# Reshaping a minibinder for a Streptosporangiaceae SCP domain

A methionine sits at the heart of this site, its flexible, oily side chain projecting from a helix that also carries arginines, alanines and a leucine. The target is an SCP domain-containing protein from Streptosporangiaceae, and the sequence shown may be just one domain of it. Every structure and binding outcome here was computed, and none was measured.

Target sequence: MRRPLGLLAAAAALATITAPVGTAQAVTASPASGAGRSGSPGLSGPATTASVSGAGVGTARENMVVRLVNARRAKKGCRALKHHSQLHRAARGHSADMAKHDYLSNTSRDGRSFADRIKETGFTGGTHWAENIAKGQSTPAAVVKSWMGYSETRANIMNCTFTVIGVGAAKNSDGAIYWTQIFAAK

Starting binder, 66 residues: QEDLWDYLDRRISNLLDRPLTKKEQKFIAEMEKYIKKHGDGGDPKDLKKFKKYAKKMAKKYGVKLQ

Predicted starting complex, target first:
């Protein structure tokens, strides 16, 4: 009788976590559309984008992730992604939230989507977005290799339509690193 | 099988936990420049050459590799 089972609403978060430190898991979230869509971002307006390719925007660890992502993209002929300060802030905030509250999900603890987090930074002009997350990899090379090992997270990295990236990493109290990378087409 | 980026990432992992000095930034930029010019490896000979170059540049910039 009664079906109070909204059970599945929480299952997605449980399916994506609990990796040991040495065998961390990667999780992705894409908008409903994802790769291959040719959207028209806000093409007008001045260049207010603070964009740097792997330098000066994030920590050394975060910028190394950008370099490694761009090394993979270059093999497919994609242009290098620019590390965008607003996307970096969204990614860092999400990694910190996941580390503080010990969860792994593209949905924030308070219910915000990754698109909501991007909007809150003031980021504008994007036509589509994607997000990859991970927990437990101790180095940039390890997390990028892990994301390249899953078809959905690899597709986000190798999507040549993206032009900017933001990377954020945060440690929890056990020293495990939570990683977030956000892609956007501007 | 360790490529050039894997080797670099492993040898500088201690540096990535804190803000880099200017010399450390230049060292990493030199390593990236090398990898972009010569490819990121897979051949043991490429990795051997890169290890030698990395140690030479670490000494030049005063960077201690792990």

The binder's first helix lay across target M64 and reached a second patch around target T139 to K145, while its second helix met target R67. Each design changed the binder and was compared with the reference, the best design up to that point.

## 1. D9T, R18Q and E32L

Binder D9 hydrogen-bonded to target T139 and the backbone of A141, and touched P140. Binder R18 grazed target A60, and binder E32 formed a salt bridge with target R67. With D9T, R18Q and E32L introduced, predicted affinity fell sharply.

No reliable binding arrangement emerged. Threonine may be too short to reproduce the hydrogen bonds of D9, but any of the changes could have contributed. The starting design remained the reference.

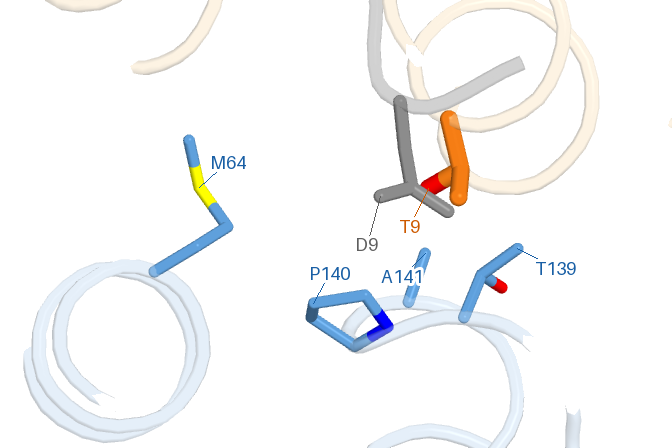
D9T beside target M64, T139, P140 and A141, with the old side chain in gray, the new one in orange and target residues in blue. Only one of the repeated predictions is pictured each time, with dashes for its possible hydrogen bonds; some don't hold up in repeat predictions, and the text doesn't count them.

## 2. L16E

Binder L16, in the first helix, nestled among target A60, R61, M64 and P140. For L16E, the computed binding verdict was strongly unfavorable.

The variant could not be placed with confidence and was dropped. Although target R61 offers a positive charge, the surroundings are mostly nonpolar, and burying a carboxylate there probably cost more than any pairing could repay.

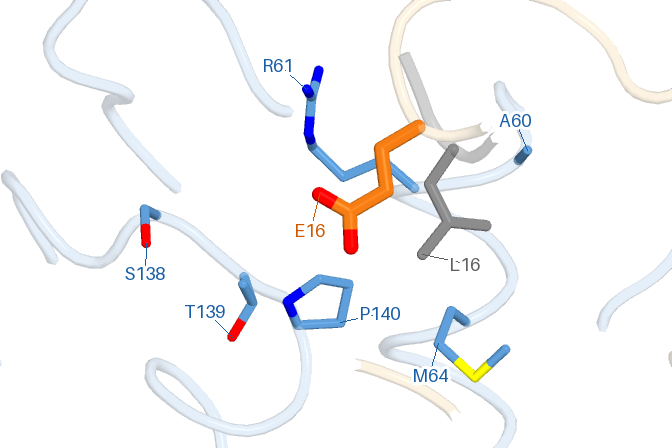
L16E, laid onto the earlier design's pose, near target A60, R61, M64, S138, T139 and P140.

## 3. Q25N, A29D and G42S

Binder Q25 and A29, in the second helix, and G42, in a loop, had no lasting contact with the target. Binding was evaluated for Q25N, A29D and G42S, which together were predicted to help.

D29 formed a salt bridge with target R67, and binder I28 now leaned against the same arginine. N25 and S42 stayed off the interface. The new charge pair is the likeliest explanation, though it was not tested alone. All three changes entered the reference.

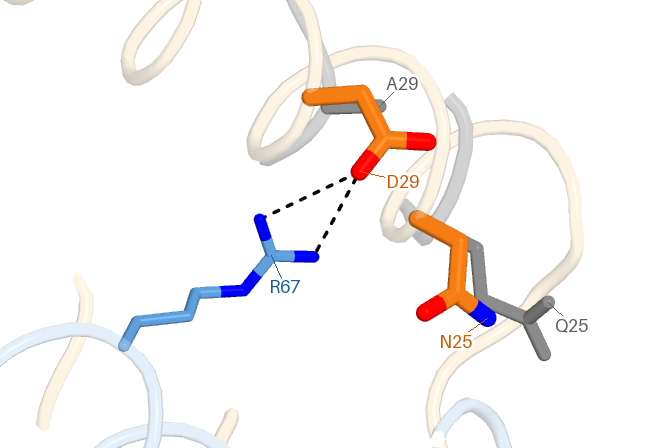
A29D and Q25N with target R67.

## 4. D9E, L16I and L20M

Binder D9 hydrogen-bonded to target T139 and A141, L16 occupied the patch beside target M64, and the loop residue L20 rested on target A60. The D9E, L16I and L20M variant appeared to have far lower predicted affinity than the reference.

E9 touched target P140 and A141 but made neither hydrogen bond. I16 lost target M64, while M20 still met A60. These conservative substitutions suggest that length and branching matter even when chemical character is preserved. None was kept.

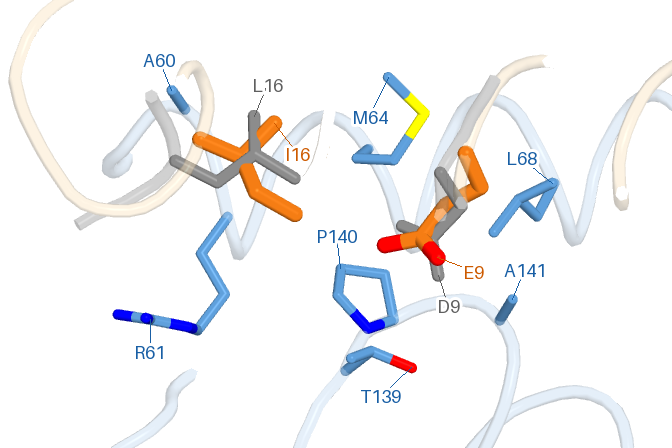
D9E and L16I among target A60, R61, M64, L68, T139, P140 and A141.

## 5. Q1E, L20V and I28N

Binder Q1 brushed target K145, L20 covered target A60, and I28 lay against target R67. Once Q1E, L20V and I28N were introduced, modelled affinity dropped steeply.

The prediction gave no dependable complex. Valine shortens one nonpolar contact and asparagine makes another polar, so lost packing is a plausible cause. The reference stood.

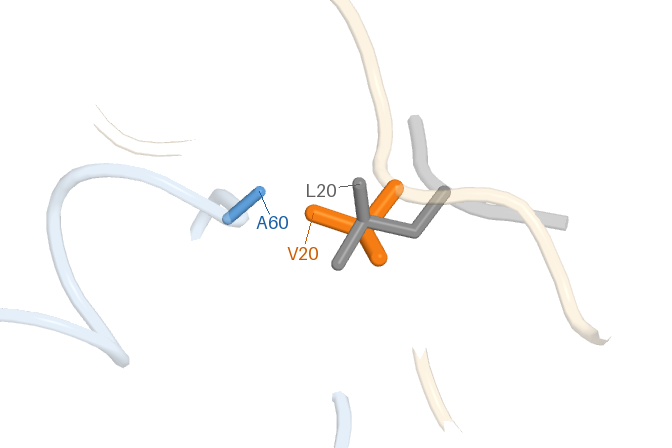
L20V, laid onto the earlier design's pose, beside target A60.

## 6. D9L, L20I and E32F

Binder D9 supplied hydrogen bonds to target T139 and A141, L20 touched target A60, and E32 paired with target R67. Looking at D9L, L20I and E32F, the predicted verdict on binding was heavily unfavorable.

The binder's position was again uncertain, and the design was discarded. Leucine resembles aspartate in shape but cannot accept side-chain hydrogen bonds, making D9L a suspect. The result could not be assigned to any single change.

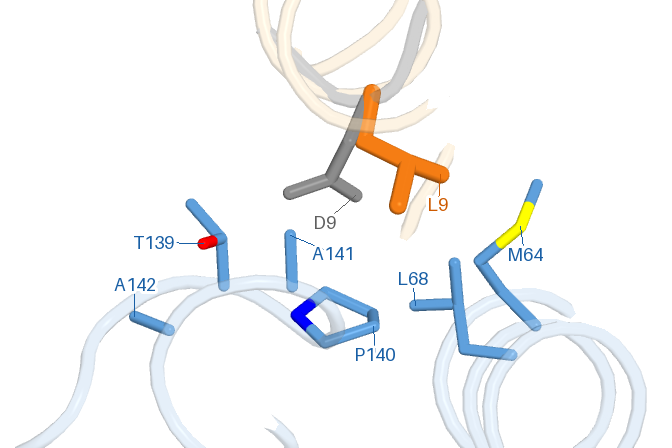
D9L, laid onto the earlier design's pose, near target M64, L68, T139, P140, A141 and A142.

## 7. W5F and D6E

Early in the first helix, binder W5 spread across target M64, L68 and A71, while binder D6 formed a salt bridge with target K145. When binding was computed for W5F and D6E, the pair hurt it badly.

F5 retained target L68 and A71 but no longer reached M64, and E6 kept the salt bridge. The smaller ring probably covered the nonpolar surface less well, although the longer acid may also have carried a cost. Neither change was retained.

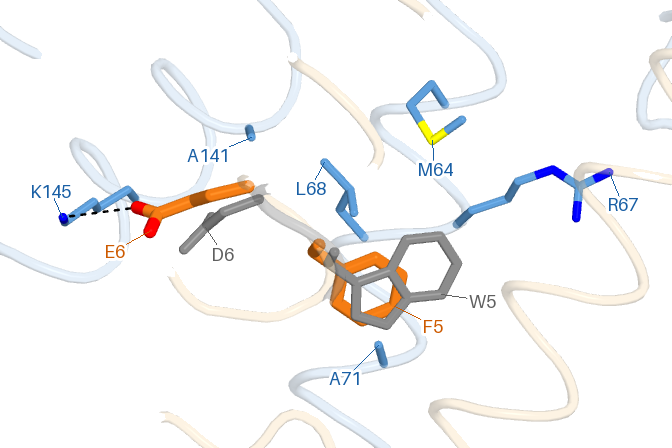
W5F and D6E with target M64, R67, L68, A71, A141 and K145.

## 8. D29A and E32D

Binder D29 and E32 both formed salt bridges with target R67, and E32 also lay against its side chain. Seemingly, the D29A and E32D variant's predicted affinity was much lower than that of the reference.

No trustworthy pose was found, and the design was set aside. Alanine removed a charge partner, but the starting binder had docked with A29. Shortening residue 32, and so perhaps losing reach toward the target helix, may therefore have added to the damage.

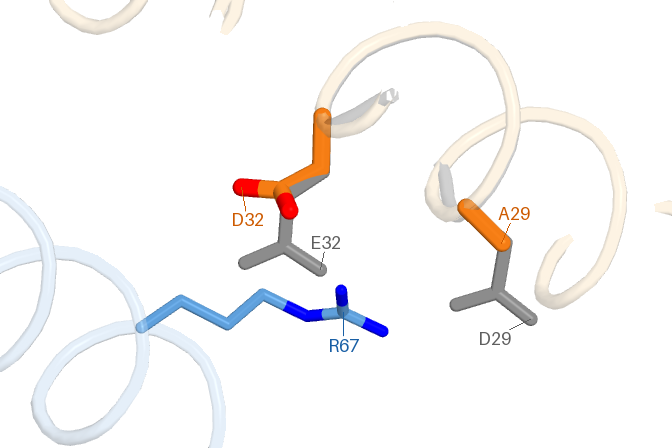
E32D and D29A, laid onto the earlier design's pose, with target R67.

## 9. L20Y

Binder L20 reached from its loop to the small methyl group of target A60. With L20Y in place, predicted affinity fell a long way.

The model could not settle on a complex. This lone change showed that a modest contact can be a sensitive position: the rigid ring may have crowded the target or disturbed the binder's loop. Leucine stayed.

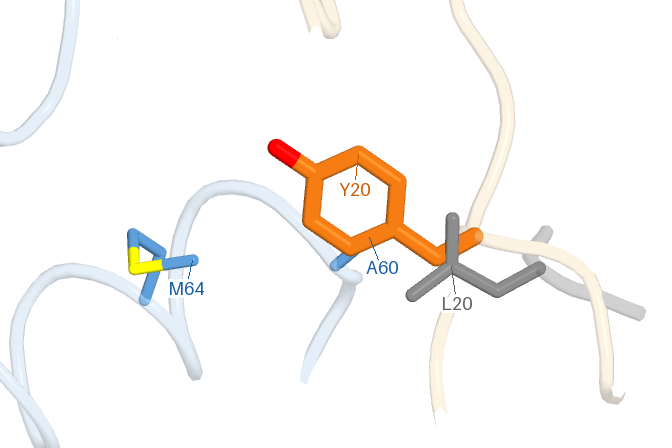
L20Y, laid onto the earlier design's pose, near target A60 and M64.

## 10. D6P and D40Y

Binder D6 paired with target K145, and the loop residue D40 paired with target K75. The computed binding verdict on D6P and D40Y was strongly unfavorable.

Both salt bridges vanished and the binder shifted. P6 touched target A141, while Y40 found no stable partner. Binder D9 gained contact with target P140 but lost its hydrogen bond to T139, and binder W5 left target A71. Proline may have distorted the helix, compounding the lost charges. Both changes were rejected.

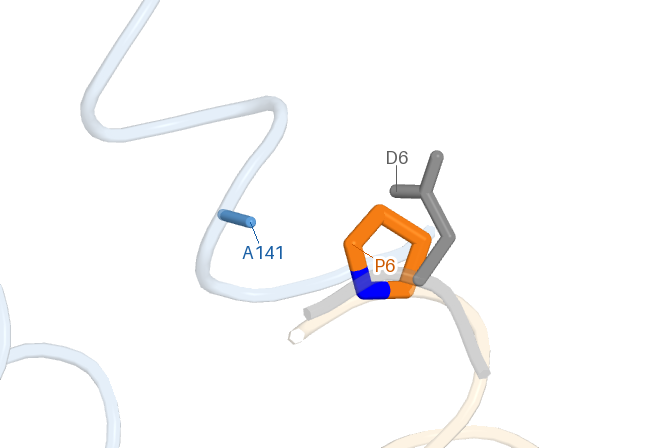
D6P beside target A141, with the old binder laid onto the new pose.

## 11. W5M and D9W

Binder W5 covered target M64, L68 and A71, and D9 hydrogen-bonded to target T139 and A141. Binding was modelled for W5M and D9W, which together hurt it severely.

No convincing docking resulted. Methionine lacks the broad face of tryptophan, while a tryptophan at position 9 puts bulk where a small hydrogen-bond acceptor had fitted. Either could explain the result, and the reference was unchanged.

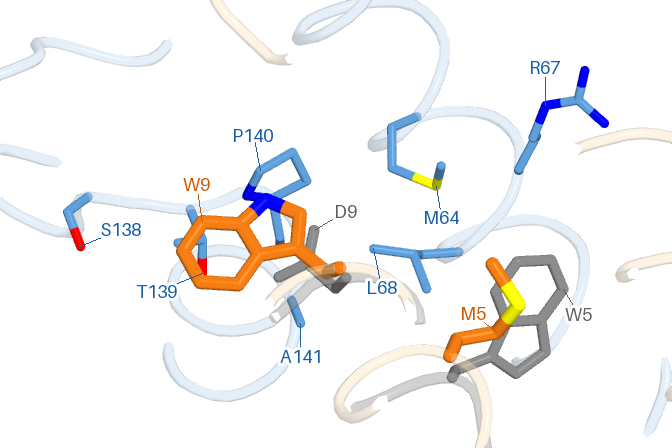
D9W and W5M, laid onto the earlier design's pose, near target M64, R67, L68, S138, T139, P140 and A141.

## 12. E32F and D40I

Binder E32 and D40 formed salt bridges with target R67 and K75, respectively. Compared with the reference, the E32F and D40I variant appeared to have lower predicted affinity.

F32 lay against target M64, R67 and L68, and I40 touched target K75 without pairing with its charge. Binder D9 pressed closer to target T139, while binder I28 lost target R67. The added nonpolar contact apparently did not offset what was lost, and the pair was not adopted.

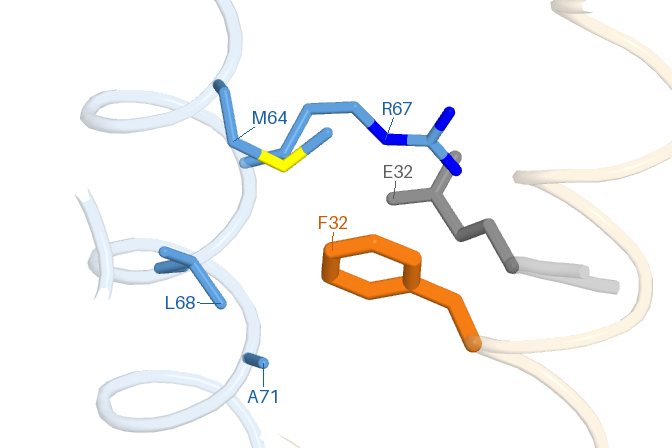
E32F with target M64, R67, L68 and A71.

## 13. D6E and L16V

Binder D6 paired with target K145, and L16 contacted target A60, R61, M64 and P140. With D6E and L16V introduced, computed affinity declined sharply.

E6 preserved the salt bridge. V16 touched only target R61, with which it also made a backbone-to-backbone hydrogen bond. Valine was probably too short to fill the patch, though D6E, shared with design 7, could not be cleared. Both changes were discarded.

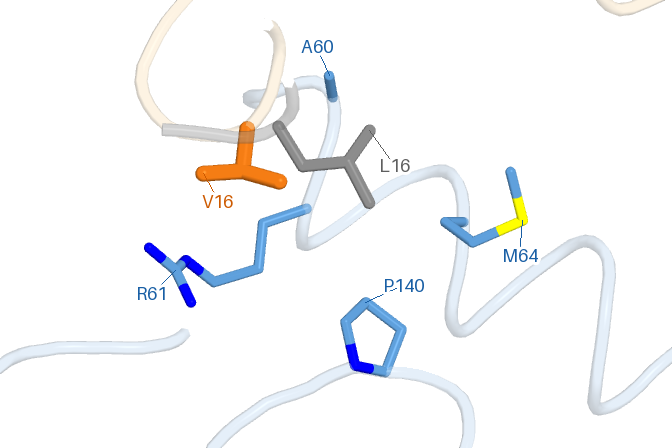
L16V among target A60, R61, M64 and P140.

## 14. E32F

Binder E32 still lay along target R67 and paired with its charge. Looking at E32F alone, the predicted binding verdict was favorable.

The ring contacted target M64, R67 and L68, while binder I28 lost its contact with R67. Covering this nonpolar surface seems to have been worth more than the salt bridge, perhaps because binder D29 remained to balance the arginine. The comparison also pointed to D40I as the liability in design 12. E32F joined the reference.

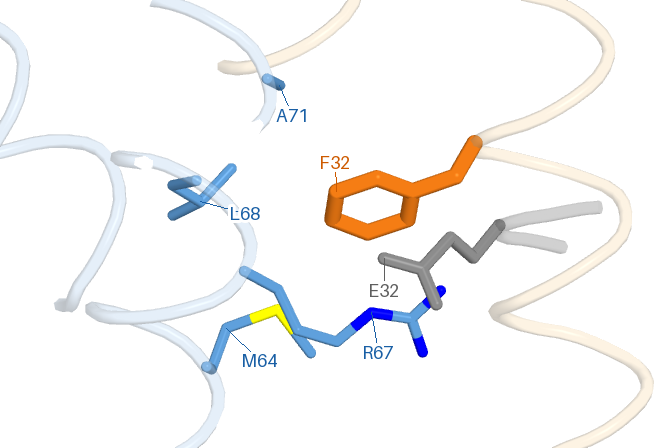
E32F against target M64, R67, L68 and A71.

## 15. I28L and M31L

In the second helix, binder I28 now touched target M64, while M31 had no persistent target contact. Binding was evaluated for I28L and M31L, and the prediction was that they helped.

L28 reached both target M64 and R67, and L31 stayed off the interface. Binder W5 gained contact with target R72 and binder N25 hydrogen-bonded to target R67, although binder D9 lost its bond to the target A141 backbone. Leucine may fit better at position 28, but an internal effect of L31 is also possible. Both changes were carried forward.

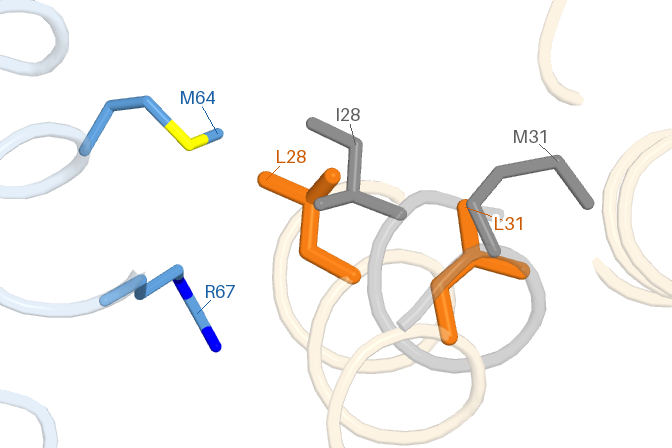
I28L and M31L with target M64 and R67.

## What this target wants from a binder

The best design overall was design 15, carrying Q25N, I28L, A29D, M31L, E32F and G42S. Its interface was confidently modelled, and its predicted binding was far better than that of the start.

Final binder: QEDLWDYLDRRISNLLDRPLTKKENKFLDELFKYIKKHGDGSDPKDLKKFKKYAKKMAKKYGVKLQ

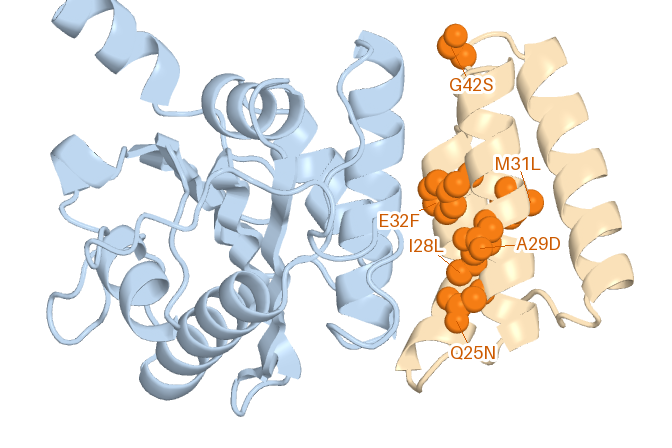
The whole final complex, with the target in pale blue, the binder in pale orange and side chains that differ from the start as orange spheres.

The predictions favor nonpolar coverage around target M64. Binder L16 filled the patch by target A60 and P140, L28 and F32 covered target M64 and R67, and W5 spanned target L68, A71 and R72. Leucine was also preferred at binder position 20, against target A60.

Around that core, they favor well-placed polar partners. Binder D9 hydrogen-bonded to target T139, and N25 to target R67. Binder acids met the target's basic residues: D3 and D6 with K145, D17 with R61, D29 with R67 and D40 with K75.

The clearest things to avoid are an acid at binder position 16, tyrosine at 20 and loss of the acid at 40. Every design that replaced W5, D6 or D9 also fared poorly in the predictions, although those changes always came with others. A salt bridge was worth trading only at position 32, where an aromatic ring could extend the nonpolar core.